The target is a pentapeptide repeat-containing protein from Frankia sp. CiP3, possibly a single domain of it. The site on it poses a mixed chemical problem: arginines, which call for acidic or polar partners, crowd around nonpolar strand residues and an exposed tryptophan, which call for greasy ones. A binder has to serve both without burying a charge in the wrong place. The binder here is a 93-residue miniprotein. All structures and outcomes below are computed, not measured, and may be mistaken.

Target sequence: LRGADLRRANLTDARLDRADLHGADLRDAVLTGAFLTATALSGADLTGADLTGATVRTVSADGLIARGADLDGIQVIGGTLPGLDLVGASMRGARVTGAGLAGADLTGVDLRGARLVDTDLTGAVLTGSRWSRAGILGGRLGSARDAPELAVAAVAGRDPAQVMPRSASSPQYAVTFSPDATMITSGGDDGTVR

Starting binder sequence: SEEERERLEEIAADAEELLEEAIETGVKSVIFPLEPEDEESPEPPLLLRLDLTRPSFDAEAIAAGLRGVASRESVEFVKQFARAYNEYQRAQQ

Predicted starting complex, target first:
Amino acid sequence: LRGADLRRANLTDARLDRADLHGADLRDAVLTGAFLTATALSGADLTGADLTGATVRTVSADGLIARGADLDGIQVIGGTLPGLDLVGASMRGARVTGAGLAGADLTGVDLRGARLVDTDLTGAVLTGSRWSRAGILGGRLGSARDAPELAVAAVAGRDPAQVMPRSASSPQYAVTFSPDATMITSGGDDGTVR
Amino acid sequence: SEEERERLEEIAADAEELLEEAIETGVKSVIFPLEPEDEESPEPPLLLRLDLTRPSFDAEAIAAGLRGVASRESVEFVKQFARAYNEYQRAQQ
């Protein structure tokens, strides 16, 4: 099926294990509940596709485009998808385990309730993404790993305008984050313990 | 409000589910990507790491420190996770 025109195809519950979909046009296709184990997807275009509840296992693909796709409830297990283009996609409740998403573009992605377990997000772009009730468990954050984290002790009782990651934000917002030696520790007995 | 209480219960349930998953995977920390207070902000989320090798968290202090920094829902989610973690740790003793 290399380069196949599958636009708007109904592939609900399809078993696409080991299918060759290199460069396939899957824009607006319905892949709800589909199974994609070791499916060849390099250069495929899933723009606007519905992969709600699909299971994607051990897929490795370059140049995969999934802009605006509906990936709610998707299960992604393993595989590597460097530079995956997910701009504006929906991934509510997605479960991603052991995947390589280095350099993925998650701009504007809805990840509310998502779980990313042992997943490589090195160099990923998170601008404008929604993460309410989501969690990241293990994995790698690469360029974000050193910078955007807030120390627990440093956030207690602080002025919100001054709680910024040191290396991920403007220096004029920089606050020294230390697990044990901050202005917060001098006010560590704040009213929140009551 | 009754609607707000229902939303808080949903947030607590989600937080408990995340804790269960963290326990099952055996990770030593959980990272919470915190939505900015302004939902339309183009800025990336701030990342809060909770170290699961600790005996407990001060859930109220964490929530207080995040007010005005992260969305109300994000703050509540972290707070409920910390509370669930504290209960889990007490049960392990």

In the starting model, the binder's first helix lies near target Arg95, Arg115 and Arg133. Its first strand pairs with target Ile136, and the loop that follows runs along target Leu126 to Ser132. Each step is compared with the current lead, which at first is this starting design.

Step 1: Thr25 to arginine

This replacement puts arginine in place of Thr25, in helix 1 of the binder, where the threonine only grazes target Val117 and Leu137. The change ranks level with the starting design, which remains the current lead. Arg25 now rests against Val117, and the binder's Ile11 gains contact with Arg133, but Glu21 no longer lies against Arg115. The longer side chain probably reaches more surface without a net benefit.

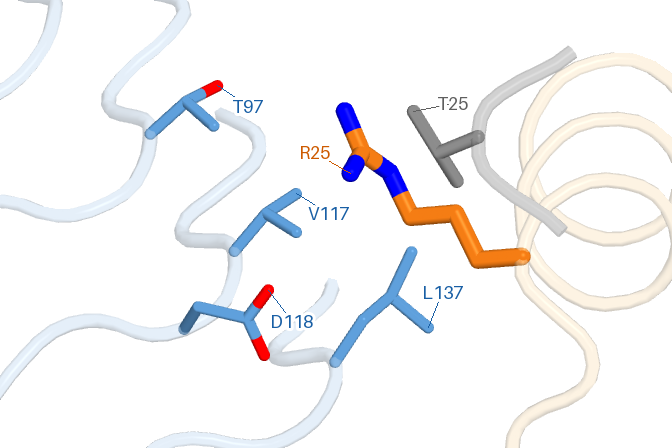
Arginine in place of Thr25, with the old side chain in gray, the new one in orange and target residues, including Val117 and Leu137, in blue. These views use one predicted model apiece and draw its polar contacts as dashes; only those that persist from model to model count as bonds in the text.

Step 2: Ala22 to leucine

Leucine in place of Ala22 also falls in helix 1. The alanine has only a light touch on target Leu137. The replacement is predicted to destabilize the complex, and it is not kept. Leu22 does sit firmly against Leu137, and the binder's Leu46 reaches Pro148, yet the backbone hydrogen bond between Pro42 and target Gly128 disappears. Perhaps the added bulk costs more than its nonpolar contact returns.

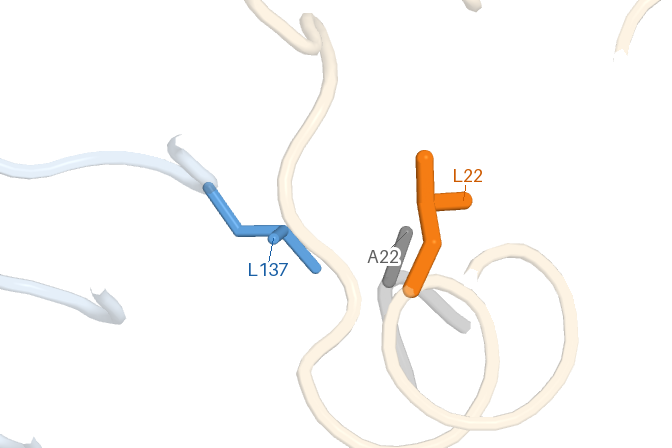
Leucine in place of Ala22, beside target Leu137.

Step 3: Pro33 to leucine

Pro33, in strand 1, lies against target Trp131 and Ile136; the replacement is leucine. It ranks lower than the current lead and is dropped. Leu33 keeps both neighbors, so its own contacts do not explain the loss. The binder does shift, however, and Pro42 loses its backbone bond to Gly128, Pro45 its contact with Leu126, and Arg49 its contact with Glu149, touching Ile184 instead.

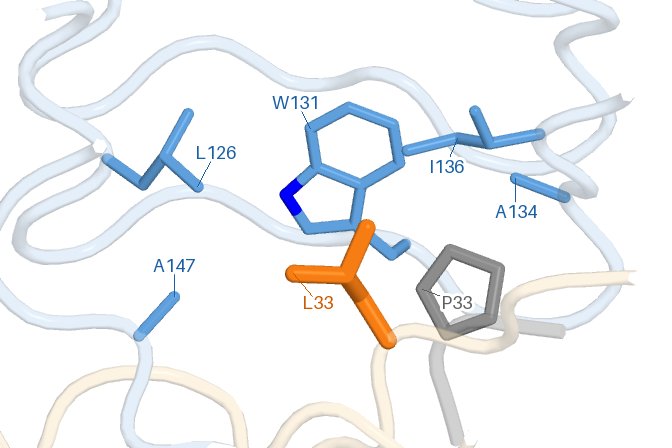
Leucine in place of Pro33, near target Trp131 and Ile136.

Step 4: Pro33 to glutamate

The same proline, still resting on target Trp131 and Ile136, is now replaced by glutamate. This is predicted to destabilize the complex badly, and the current lead stands. The model finds no placement of this variant that can be trusted, so there are no new contacts to read. A likely reason is that a negative charge is poorly suited to such nonpolar surroundings.

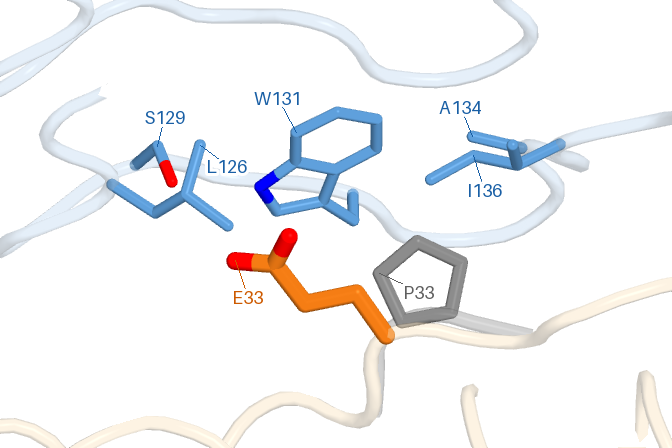
Glutamate in place of Pro33, laid onto the earlier design's pose near target Trp131 and Ile136.

Step 5: Glu10 to serine

Serine takes the place of Glu10, a helix 1 residue that forms a salt bridge with target Arg133. The replacement is predicted to stabilize the complex, so the serine is carried forward in a new current lead. Ser10 makes a hydrogen bond to Arg133 where the salt bridge was, and Ile11 now touches the same arginine; Arg49 loses its contact with Glu149. The binder's Asp14 and Glu73 also pair with Arg133, so a third acid may simply be surplus.

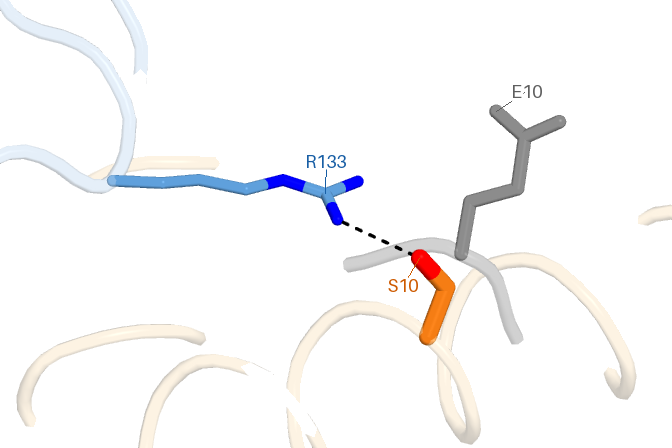
Serine in place of Glu10, facing target Arg133.

Step 6: Arg54 to alanine

Arg54 sits in a loop and has no steady contact with the target. With alanine in its place, the predicted ranking is essentially unchanged, and the lead from step 5 stays. Ala54 makes no steady contact either, though the binder's pose moves somewhat. Removing a charge that has no lasting partner would be expected to matter little.

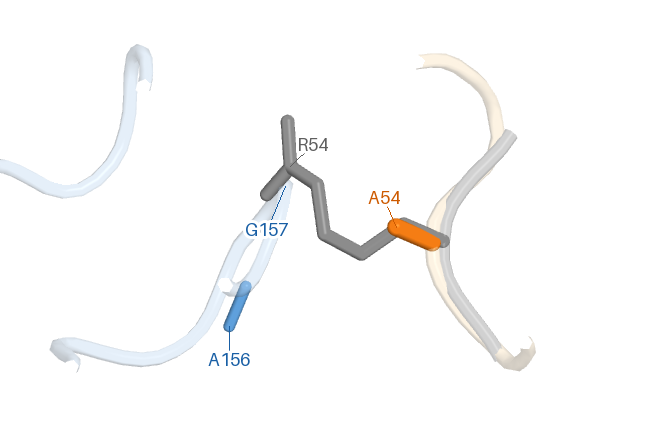
Alanine in place of Arg54, with the old binder laid onto the new pose and target Ala156 and Gly157 drawn.

Step 7: Glu21 to aspartate

Aspartate in place of Glu21 shortens an acid in helix 1. The glutamate forms a salt bridge with target Arg115 and lies against both Arg115 and Leu137. No real difference in predicted stability follows, and the replacement is not adopted. Asp21 keeps the salt bridge but gives up the other contacts as the pose shifts. This fits the idea that the negative charge is the more useful feature here.

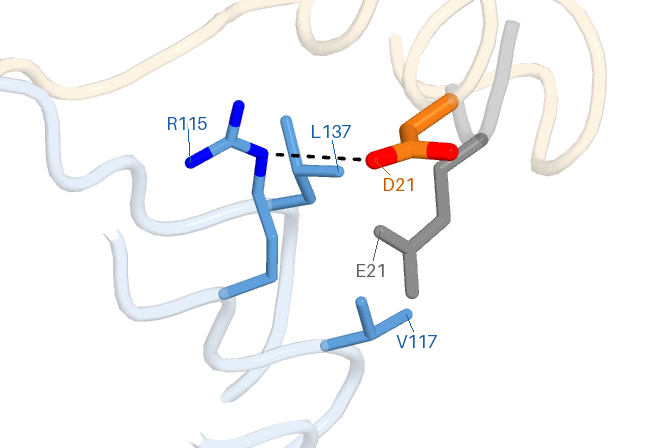
Aspartate in place of Glu21, near target Arg115 and Leu137.

Step 8: Glu39 to proline

Glu39, in the loop after strand 1, brushes target Arg130, and proline replaces it. The two designs rank side by side, so the current lead does not change. Pro39 has no steady contact with the target. The glutamate's touch was slight to begin with, which may be why its loss goes unnoticed.

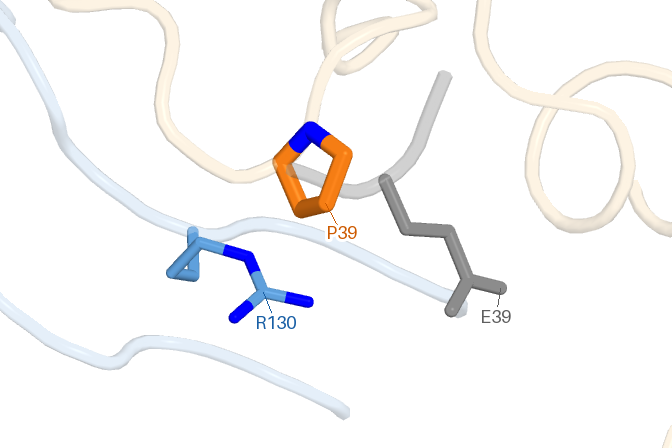
Proline in place of Glu39, near target Arg130.

Step 9: Leu18 to proline

Here proline replaces Leu18, a helix 1 residue set against target Arg115, Gly135 and Leu137. The complex is predicted to be strongly destabilized, and the leucine is retained. Pro18 keeps only Arg115. The pose shifts, Ile11 leaves Arg133, and new contacts from Val27 to Gly138 and from Phe32 to Gly135 do not make up the difference. Proline's smaller side chain probably offers too little nonpolar surface.

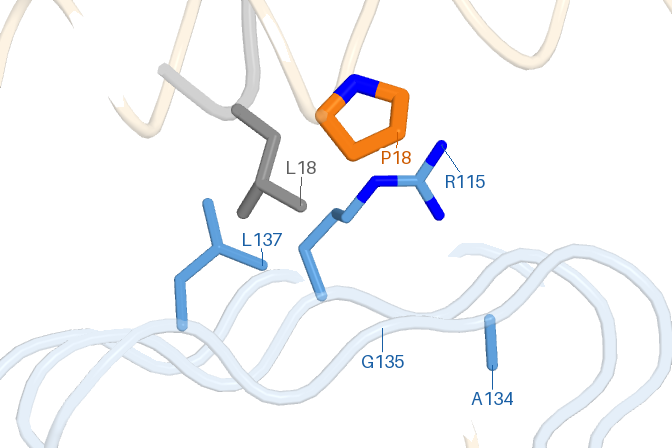
Proline in place of Leu18, near target Arg115, Gly135 and Leu137.

Step 10: Ser29 to asparagine

Asparagine in place of Ser29 tests the start of strand 1, where the serine lightly touches target Ile136 and Gly138. The prediction barely separates the two, and the serine stays. Asn29 touches only Gly138, again lightly. One polar side chain has replaced another at a spot that contributes little contact, so a flat result is unsurprising.

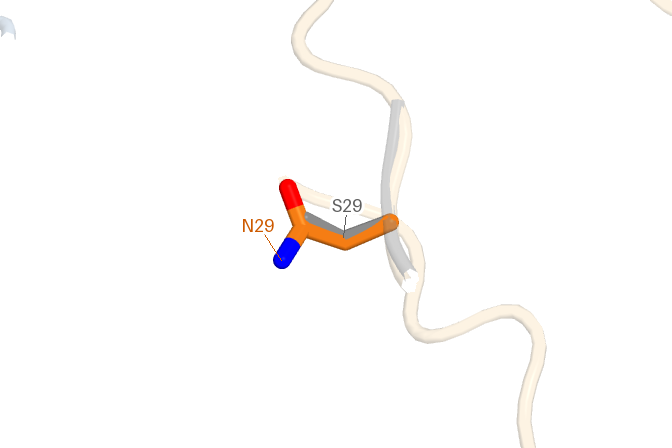
Asparagine in place of Ser29, with the old binder laid onto the new pose and no target residue close enough to draw.

Step 11: Arg7 to methionine

Arg7, near the start of helix 1, skims target Arg133. Methionine in its place neither raises nor lowers the predicted ranking to any clear degree, and it is set aside. Met7 skims the same arginine. The pose shifts, and Glu73 loses its hydrogen bond to Ser132. Removing a positive charge near Arg133 might have been expected to help, but the contact is probably too light to count.

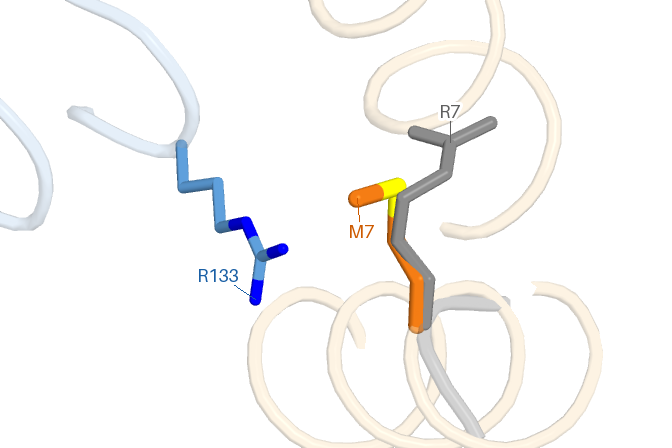
Methionine in place of Arg7, with the old binder laid onto the new pose near target Arg133.

Step 12: Glu35 to aspartate

Aspartate replaces Glu35, a loop residue that lies against target Arg130, Trp131 and Ser132. The glutamate also forms a salt bridge with Arg130, and its side chain bonds to the backbone of Trp131 and Ser132. The shorter acid ranks higher and is kept, giving a new current lead that carries both Ser10 and Asp35. Asp35 holds the two backbone bonds and adds one to the Ser132 side chain, but its salt bridge is gone. As the pose shifts, Pro36 meets Arg130, and the backbones of Glu39 and Ser41 bond to it. The smaller side chain may suit this loop better.

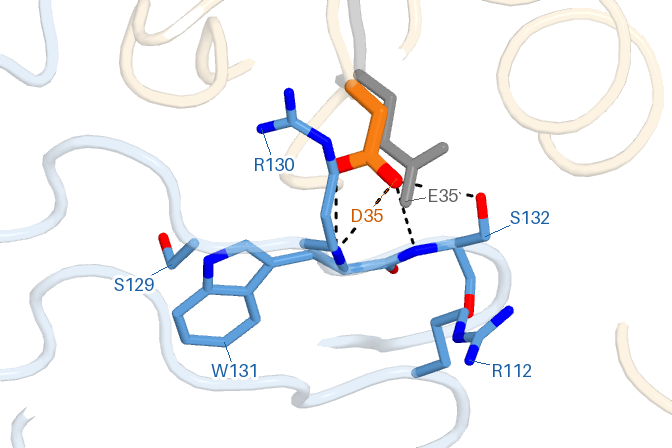
Aspartate in place of Glu35, near target Arg130, Trp131 and Ser132.

Step 13: Pro33 to tryptophan

Position 33 comes up again, this time with tryptophan in place of the proline that rests on target Trp131 and Ile136. The variant ranks far below the current lead and is rejected. Trp33 keeps both contacts and even adds Leu126. However, the pose shifts and the nearby loop loses its backbone bonds: Glu39 and Ser41 to Arg130, and Pro42 to Gly128. The large ring system is probably too bulky for this spot.

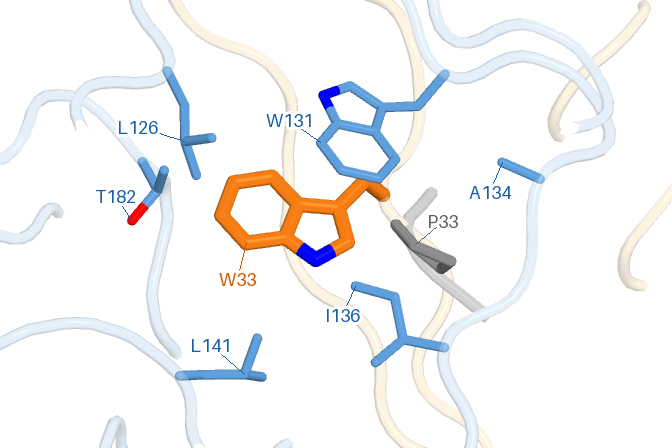
Tryptophan in place of Pro33, near target Leu126, Trp131 and Ile136.

Step 14: Ile62 to valine

Ile62 belongs to helix 2 and has no steady contact with the target; valine replaces it. Predicted stability holds about level, and the current lead is unchanged. Val62 makes no steady contact either, while Asp14 loses its backbone hydrogen bond to Arg115. The two side chains are both nonpolar and close in size, which fits the small effect.

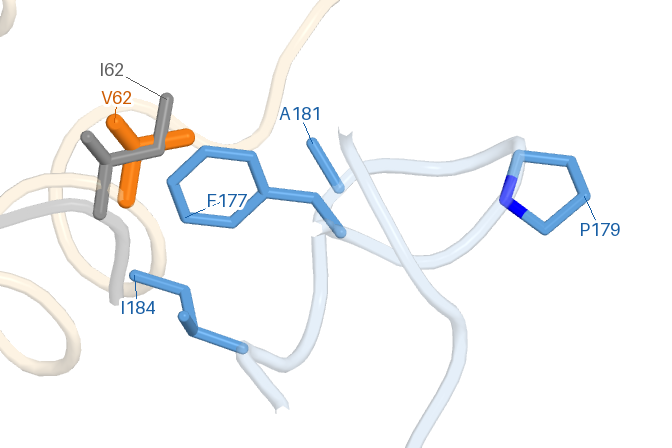
Valine in place of Ile62, with target Phe177, Pro179 and Ile184 among the residues drawn.

Step 15: Glu43 to alanine

Alanine in place of Glu43 trims a loop residue that lightly touches target Gly128, Arg130 and Ser169. The variant ranks on a par with the current lead, which is kept. Ala43 still grazes Gly128 and Arg130 but no longer Ser169, and the pose shifts. The glutamate's charge has no firm partner here, so it is probably dispensable.

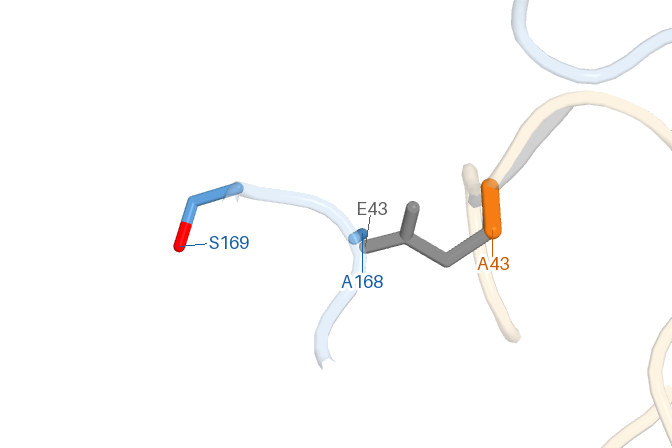
Alanine in place of Glu43, near target Ala168 and Ser169.

Step 16: Gly65 to alanine

Gly65, in helix 2, has no steady contact with the target, and alanine replaces it. The prediction shows no meaningful gain or loss, so the glycine remains. Ala65 makes no steady contact. The pose shifts and Arg49 comes to rest on Glu149, with no visible benefit to the ranking. The added side chain is very small, in keeping with the result.

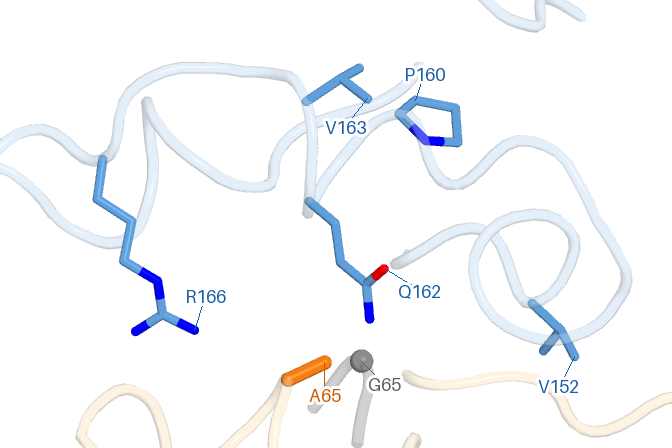
Alanine in place of Gly65, with target Pro160, Val163 and Arg166 among the residues drawn.

Step 17: Glu17 to aspartate

Glu17, in helix 1, forms a salt bridge with target Arg95, and aspartate takes its place. The change is close to neutral in the predictions and is not carried forward. Asp17 pairs with Arg115 instead, while the pose shifts and Asp14 loses its backbone bond to that same arginine. With more than one arginine nearby, a shorter acid can apparently still find a partner.

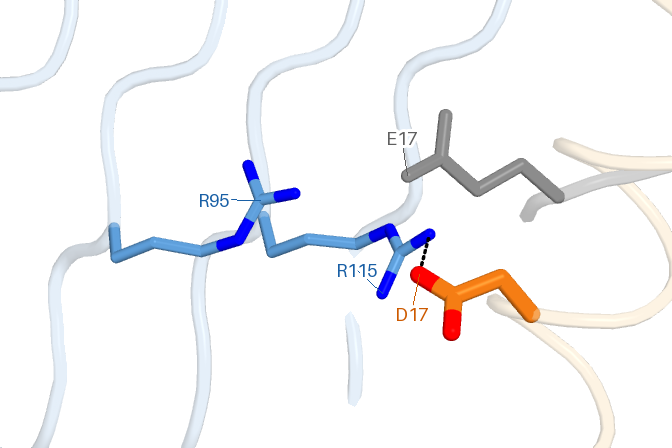
Aspartate in place of Glu17, near target Arg95 and Arg115.

Step 18: Arg54 to histidine

Position 54 returns, but in the current lead Arg54 forms a salt bridge with target Asp180. Histidine replaces it. The ranking hardly moves, and the arginine is kept. His54 has no steady contact, and the pose shifts. The lost salt bridge seems to add little to predicted stability.

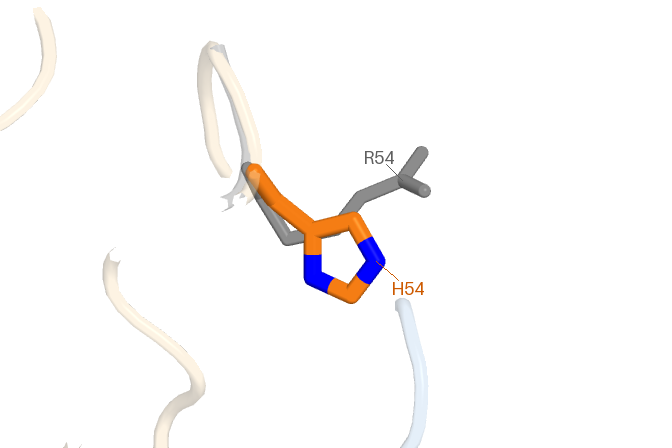
Histidine in place of Arg54, with the old binder laid onto the new pose and no target residue close enough to draw.

The resulting design

The overall best is the lead from step 12, which differs from the start by serine at position 10 and aspartate at position 35. It is predicted to be far more stable in complex than the starting design.

Final binder sequence: SEEERERLESIAADAEELLEEAIETGVKSVIFPLDPEDEESPEPPLLLRLDLTRPSFDAEAIAAGLRGVASRESVEFVKQFARAYNEYQRAQQ

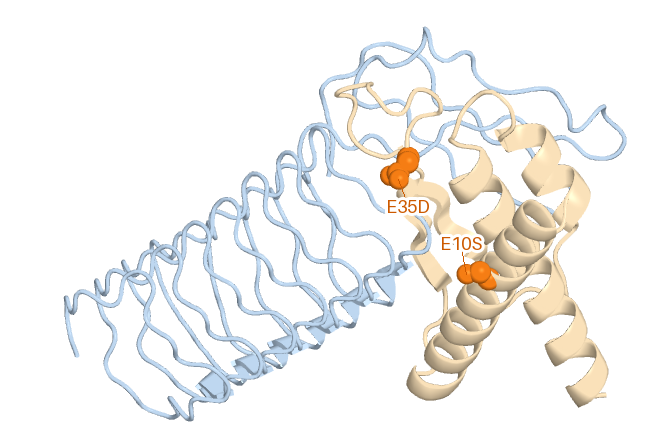
The whole final complex, with the target in pale blue, the binder in pale orange and the side chains that differ from the start as orange spheres.

What this target wants from a binder

The predictions favor a nonpolar core flanked by well-placed acids. At the core, Leu18 covers target Gly135 and Leu137, and proline there ranks far lower, though proline also fits poorly in a helix, so lost contact may not be the whole story. Position 22 favors small alanine over leucine. Position 33 favors proline: leucine ranks lower, and glutamate and tryptophan much lower. Charge and excess bulk both look risky there, although the leucine result is not explained by its own contacts.

Around the arginines, acids are useful but not interchangeable from place to place. Positions 17 and 21 accept either glutamate or aspartate, and both keep a salt bridge. Position 10, facing Arg133, favors small, polar serine over glutamate, while Asp14 and Glu73 still supply negative charge. Position 35 favors aspartate, whose side chain bonds to Trp131 and Ser132.

The loop's backbone deserves care as well. The bond from Pro42 to Gly128 is lost in three of the lower-ranking variants, at positions 22 and 33, though this is an association and not a proven cause. Ile31, Pro45 and Leu47 also make contacts in the final model, but no replacement tests them.

Positions 7, 25, 29, 39, 43, 54, 62 and 65 tolerate the changes tried, so they offer freedom more than gain. The main thing to avoid is judging a replacement by its new contacts alone: leucine at 22 and tryptophan at 33 both add contact with the target, and both rank lower.